# Fitting a minibinder to a Fusobacterium DUF4258 protein

A surface that mixes oily side chains, charged groups and an exposed strand edge asks a binder to do several kinds of chemistry at once. It must cover the nonpolar parts without leaving polar groups buried and unpaired. That was the problem an 83-residue minibinder faced on a DUF4258 domain-containing protein from Fusobacterium. All structures and outcomes here were computed, and none was tested experimentally.

Target sequence: MYVGDEHPELKINWAATNNKRGSHALERLTERNISKLDVEYYVENGKVLKQSGRNYAFVTEKGMAVLSDDGVLITSYSSEYYDETMKEAVRRLFGK

Starting binder: MELFRYALPMLSGEPSEEEIEEYFREVRRRLEELARRDPRYRERLREAEELKELALRGYIVLFINDPDMGLTPLYFVEPLASQ

In silico complex, binder last:
């Protein structure tokens, strides 16, 4: 069973994300035309996977977001940035 | 990309031990090359060894090219066989 069905009740903490010094996550959202609503969609609807460290990836067909275990946004990008491996993984996760 | 071809057995959910070893051998090669120019990949080499053990136990473990983090792992927290 992957984390997407039983995830740690992790929610994005926008205040912590905004206050994180040295973080470029919010700048990248602007550069990529990703709204906070898009990110919330990924986190709310995504299959949950693990990434390096204590990070969780929330993956949908439309895009993904990575949060730290305390809800800080690490990165987010739309499916146009998915590589071939990621595209195939998404295809399998969503039954295509 | 050449790494994608090695990922296909991993994505099938039923890779053999030989296919898993081959995938991680190529991942290690790629991470070693990247680590020559960027020390962040040295930790990912260590992670790759640990994640190979998870893959041998039946977990799906992939390495993807992230636009912010480069070649980085993405893995399920439990074996596919238990799904």
């Amino acid at each position: 069973m992957y984390v997407g069905d039983e995830h740690p009740e992790l929610k994005i903490n926008w205040a912590a994300t905004n206050n994180k010094r040295g973080s470029h996550a919010l700048e990248r959202l602007t550069e990529r035309n990703i709204s906070k609503l898009d990110v919330e969609y990924y986190v709310e609807n995504g299959k949950v996977l693990k990434q390096s460290g204590r990070n969780y990836a929330f993956v949908t067909e439309k895009g993904m977001a990575v949060l730290s275990d305390d809800g800080v946004l690490i990165t987010s990008y739309s499916s146009e940035y998915y590589d071939e491996t990621m595209k195939e993984a998404v295809r399998r996760l969503f039954g295509k | 990309m050449e790494l994608f071809r090695y990922a296909l057995p991993m994505l099938s959910g039923e890779p053999s031990e030989e296919e898993i070893e081959e995938y991680f051998r190529e991942v290690r090669r790629r991470l070693e090359e990247l680590a020559r120019r960027d020390p962040r990949y040295r930790e990912r080499l260590r992670e790759a060894e640990e994640l190979k053990e998870l893959a041998l136990r039946g977990y799906i473990v992939l390495f993807i090219n992230d636009p912010d983090m480069g070649l980085t792992p993405l893995y399920f927290v439990e074996p596919l066989a238990s799904q």

The binder's second strand paired with the target's backbone at K50, while its first helix and first strand lay against the target helix bearing T85. The loop between the binder's strands reached target R28 and R32. Each mutant was made from the baseline, the best binder so far, and compared with it.

## The second strand and its flanking loops

Together, L74V and Y75R were expected to hurt badly. Binder L74 had rested against target L49 and M86, while Y75 lay along target K50, backbone hydrogen-bonded to backbone. The mutant could not be placed reliably. Valine may have been too short for the nonpolar patch, or arginine may have repelled the lysine.

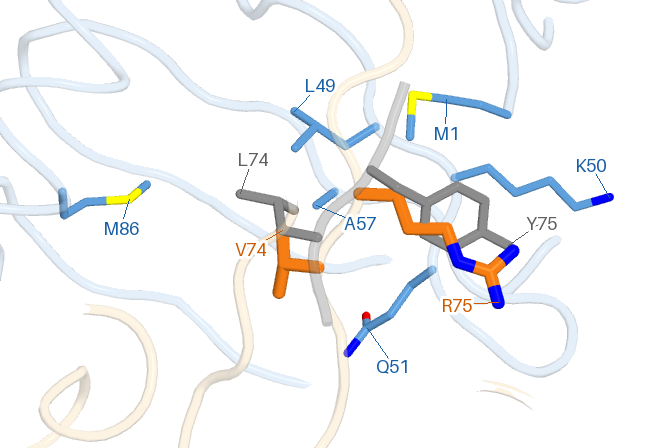
Binder mutations L74V and Y75R, with old side chains in gray, new ones in orange and target residues, including L49, K50 and M86, in blue. In every panel, a dashed line is a polar contact in that particular model; the text counts only contacts that most of the models share.

T72E was also expected to hurt greatly. The threonine had only grazed target Q51 and S52, whereas glutamate hydrogen-bonded to S52. But the binder shifted, gaining some contacts while its first helix lost those with target E84, E88 and A89. The new bond apparently did not repay that rearrangement.

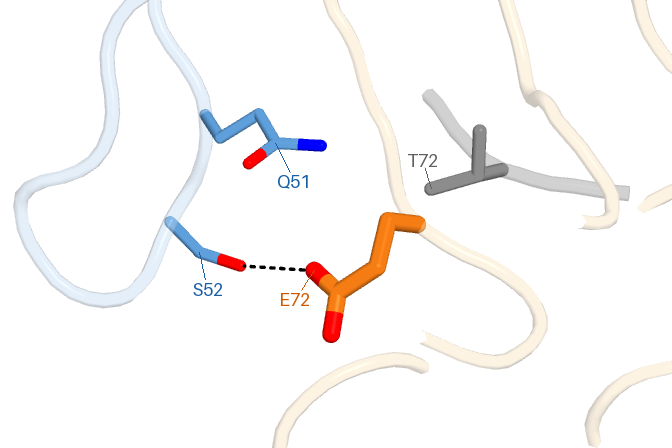
T72E beside target Q51 and S52.

M69L was expected to help, and it entered the baseline. In the loop between the strands, methionine had brushed target Q51 and T75; leucine settled against T75. Binder P67 also gained contact with target R32, and binder T72 hydrogen-bonded to Q51. A branched, less flexible side chain may have seated the loop better.

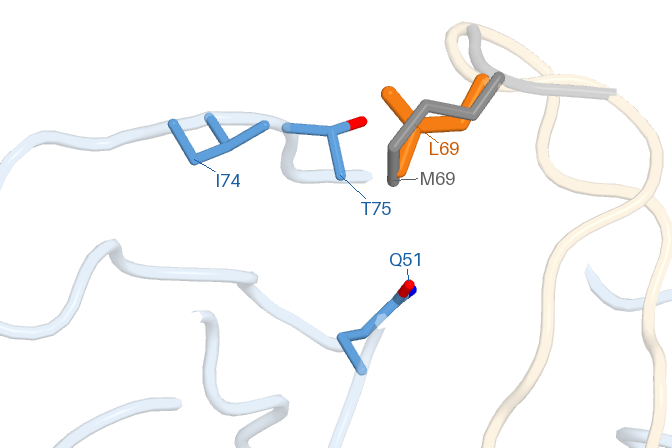
M69L with target Q51, I74 and T75.

After the second strand, E78I was expected to do considerable harm. Glutamate had touched target Y2, although it sat near the like charge of target E6. Isoleucine made no lasting contact, and binder V77 lost its hold on target K50. Those losses may have outweighed any relief from repulsion.

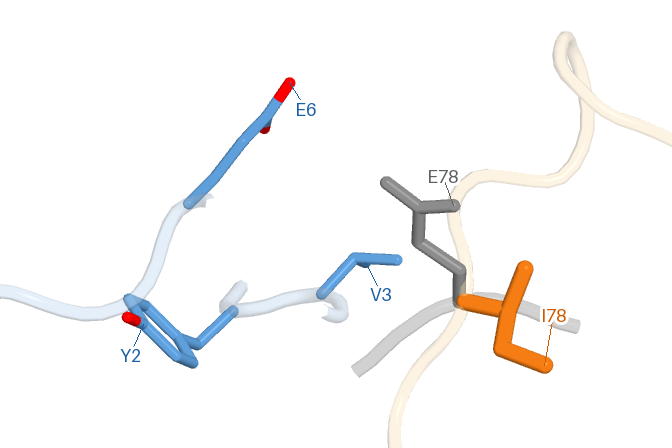
E78I near target Y2, V3 and E6.

## The third helix and the loop between the strands

E47L, in the third helix, was expected to hurt severely. Glutamate had hydrogen-bonded to target S52, which leucine's side chain could only skim. The binder moved, and its first helix gave up contacts with target E84, T85 and E88 as others formed. The hydrogen bond probably helped set the binder's position.

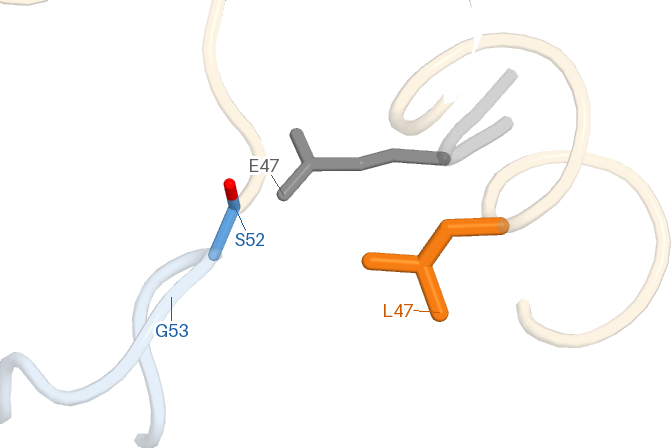
E47L beside target S52 and G53.

Combining D68E with T72Y was expected to hurt heavily, and left no dependable model of the complex. Binder D68 had formed salt bridges with target R28 and R32 and a hydrogen bond with T75, while binder T72 bonded to target Q51. A longer acid might have misaligned that network, or tyrosine might have crowded the strand.

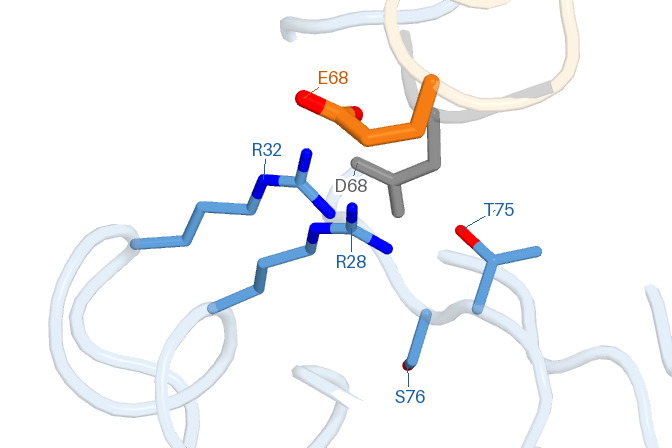
D68E, overlaid on the earlier pose, with target R28, R32 and T75.

## The two strands

I64V was expected to make little difference and was not kept. Valine, one carbon smaller, still met target T85 and M86, suggesting that either branched side chain suited this first-strand site. Binder D66 lost its hydrogen bond to target Y77, and binder E78 its contact with target Y2, at no evident cost.

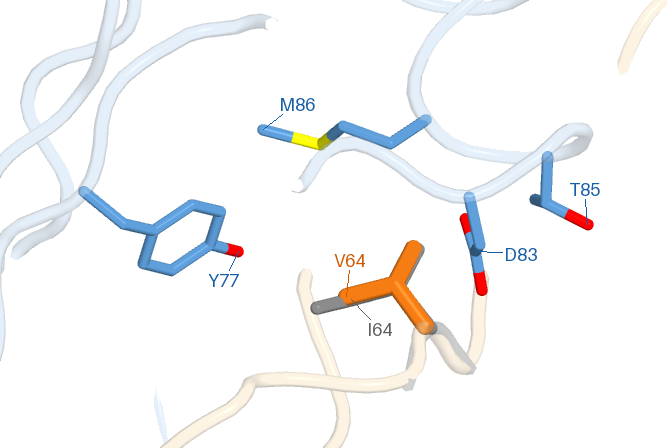
I64V among target Y77, D83, T85 and M86.

The pair L74Q and Y75N was expected to hurt sharply. With the residues facing target L49, M86 and K50 replaced, no trustworthy arrangement emerged. Polar glutamine plausibly suited the oily patch poorly, though the asparagine could also have contributed.

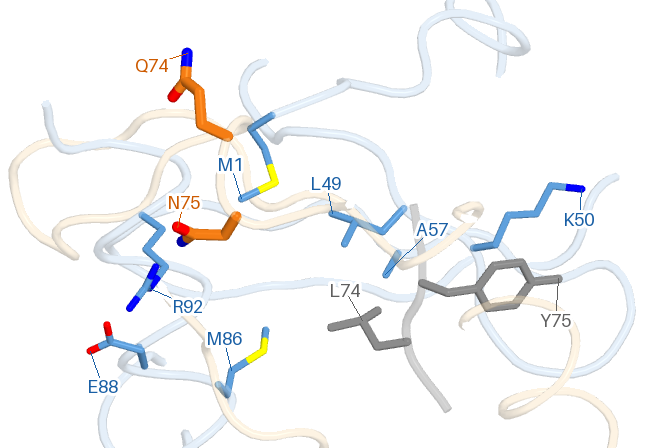
L74Q and Y75N, overlaid on the earlier pose, with target L49, K50 and M86.

I64V, Y75Q and V77L together were expected to help, and all three joined the baseline. Binder V64 stayed against target T85 and M86, and Q75 preserved both the packing and the backbone bond with target K50, so an aromatic ring was not required there. Binder residue 77 traded target K50 for H7 and V48, perhaps through leucine's longer reach. Since I64V alone had been neutral, the gain likely involved one or both of its companions.

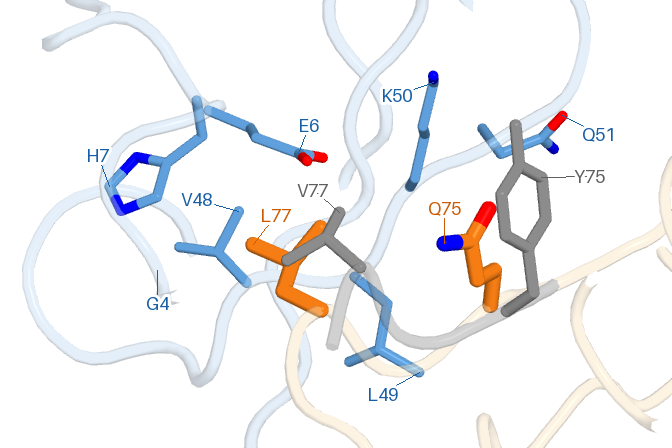
V77L and Y75Q with target H7, V48 and K50.

## The loops around the strands

A mutant carrying Y59H, L69M and F76T was expected to hurt a great deal, and its placement was uncertain. Binder Y59 had touched target Y2, L69 had covered target I74 and T75, and F76 had leaned on target L49 and L93. Reversing the earlier leucine gain and shrinking the phenylalanine could both have weakened nonpolar packing.

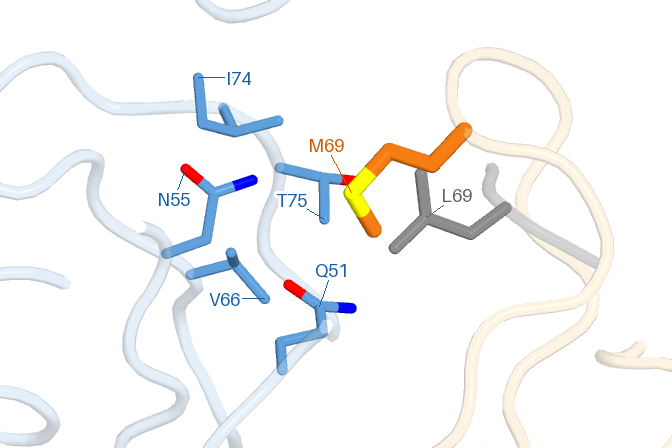
L69M near target Q51, I74 and T75.

Y59F, P67D and F76L were likewise expected to do major harm, with no reliable fit found. Binder P67 had nestled against target R32, Y77 and Y81. Aspartate there may have loosened the loop, but the loss of the binder's Y59 hydroxyl or F76 ring could equally have mattered.

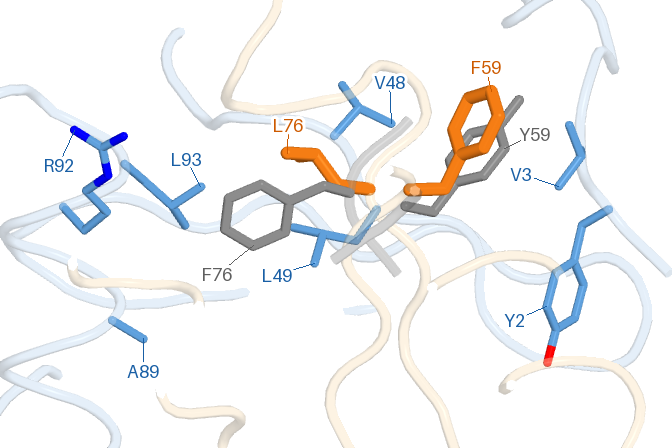
F76L and Y59F with target Y2, L49 and L93.

On its own, D66A was expected to hurt badly. In this baseline the aspartate hydrogen-bonded to target T75 and lay against Y77; with alanine, the binder had no convincing position. A methyl group cannot make that bond, which suggested that the loop depended on a polar anchor here.

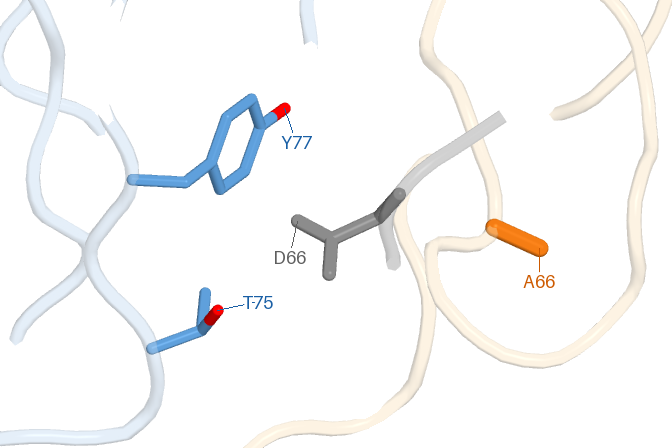
D66A, overlaid on the earlier pose, with target T75 and Y77.

## The helices and neighbouring strands

P9R with A48I was expected to help, and both were carried forward. Neither position touched the target consistently, before or after. However, binder A7, L8 and L11 picked up contacts with target T85, E88 and R92, respectively. Removing proline may have regularized the first helix, or isoleucine in the third may have improved internal packing. Direct contacts did not settle the cause.

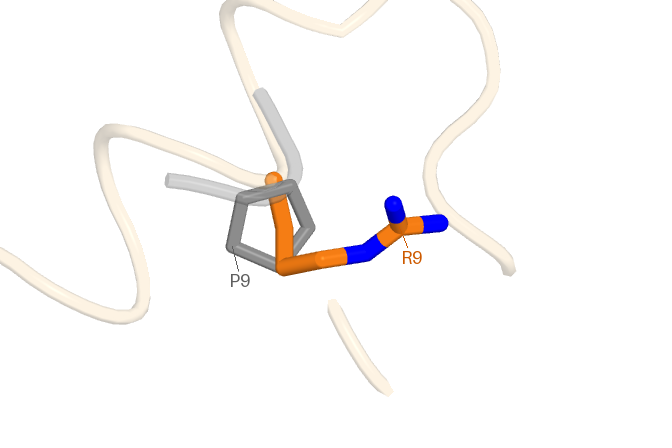
P9R on the binder, with no target residue close enough to draw.

L8Y, S12G and A81S were expected to hurt substantially, leaving the complex poorly defined. Only binder L8 had made a steady contact, with target E88. Tyrosine may have been too bulky there, and glycine may have frayed the helix.

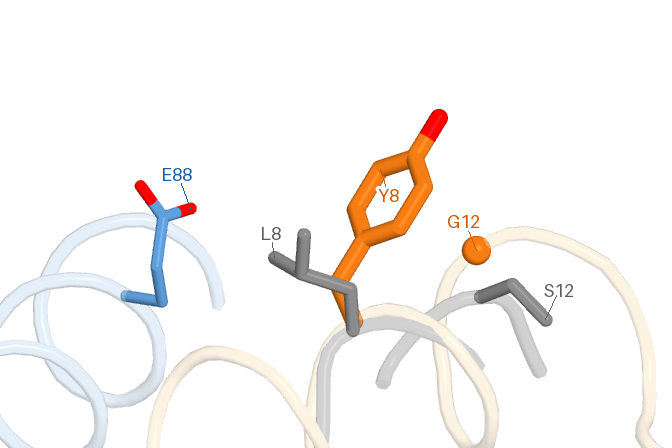
L8Y and S12G, overlaid on the earlier pose, with target E88.

Serious harm was also expected from L11S, T72L and L77F, which yielded no credible placement. Binder L11 had spanned target E88, A89 and R92, L77 had met target V48 and K50, and T72 had made only glancing contact. Serine probably sacrificed helix packing, while the two larger replacements may have crowded their neighbours.

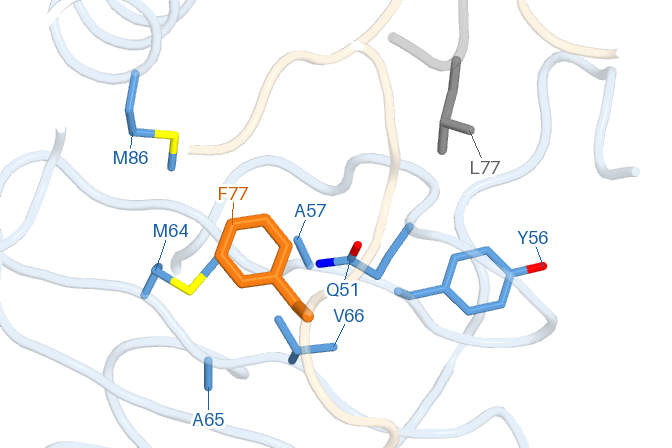
L77F, overlaid on the earlier pose, with target residues including Q51, A57 and M86.

M10I, L62I and Q75L were expected to hurt greatly. Binder position 10 still had no steady partner, and position 62 exchanged packing on target T85 for faint contact with M86 and A89. Binder residue 75 lost its backbone bond to target K50 as the whole binder shifted. Disrupted strand pairing was a plausible cause, though no single mutation could be blamed.

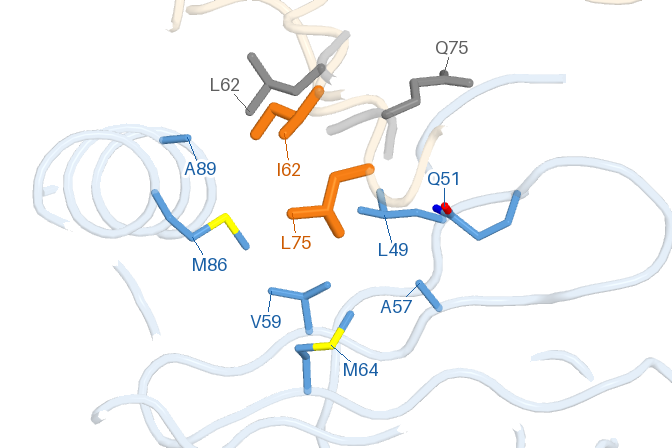
Q75L and L62I, with the old binder overlaid on the new pose, near target L49, M86 and A89.

## The whole interface

The best design carried P9R, A48I, I64V, M69L, Y75Q and V77L. It was predicted to be far better than the start, with a confidently modelled interface.

Final binder: MELFRYALRMLSGEPSEEEIEEYFREVRRRLEELARRDPRYRERLREIEELKELALRGYIVLFVNDPDLGLTPLQFLEPLASQ

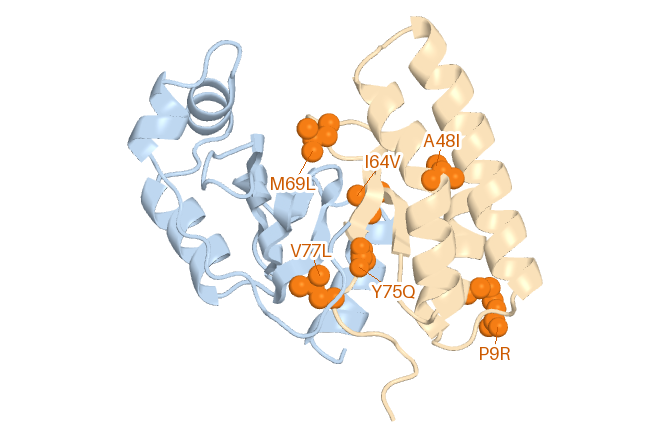
The final complex, with the target in pale blue, the binder in pale orange and side chains that differ from the start as orange spheres.

The predictions favored a binder strand paired with target K50, with glutamine or tyrosine at position 75. Around it, they favored sizeable nonpolar side chains: L74 against target L49 and M86, F76 against target L49 and L93, and L77 against target V48. Binder F4, L8, L11, L62 and valine or isoleucine at 64 covered the target helix from E84 to R92. Most of these preferences, like that for R9 and I48, rested on modelled contacts or grouped mutations.

Single mutations spoke more clearly, favoring binder E47 at target S52, D66 near target T75 and Y77, and L69 on target T75. The favored designs also kept binder D68 facing target R28 and R32. The predictions argued against replacing the binder's acids at 47, 66 or 78 with nonpolar residues, putting glutamate at 72, or making the main nonpolar contacts at 11, 74 and 76 smaller or more polar.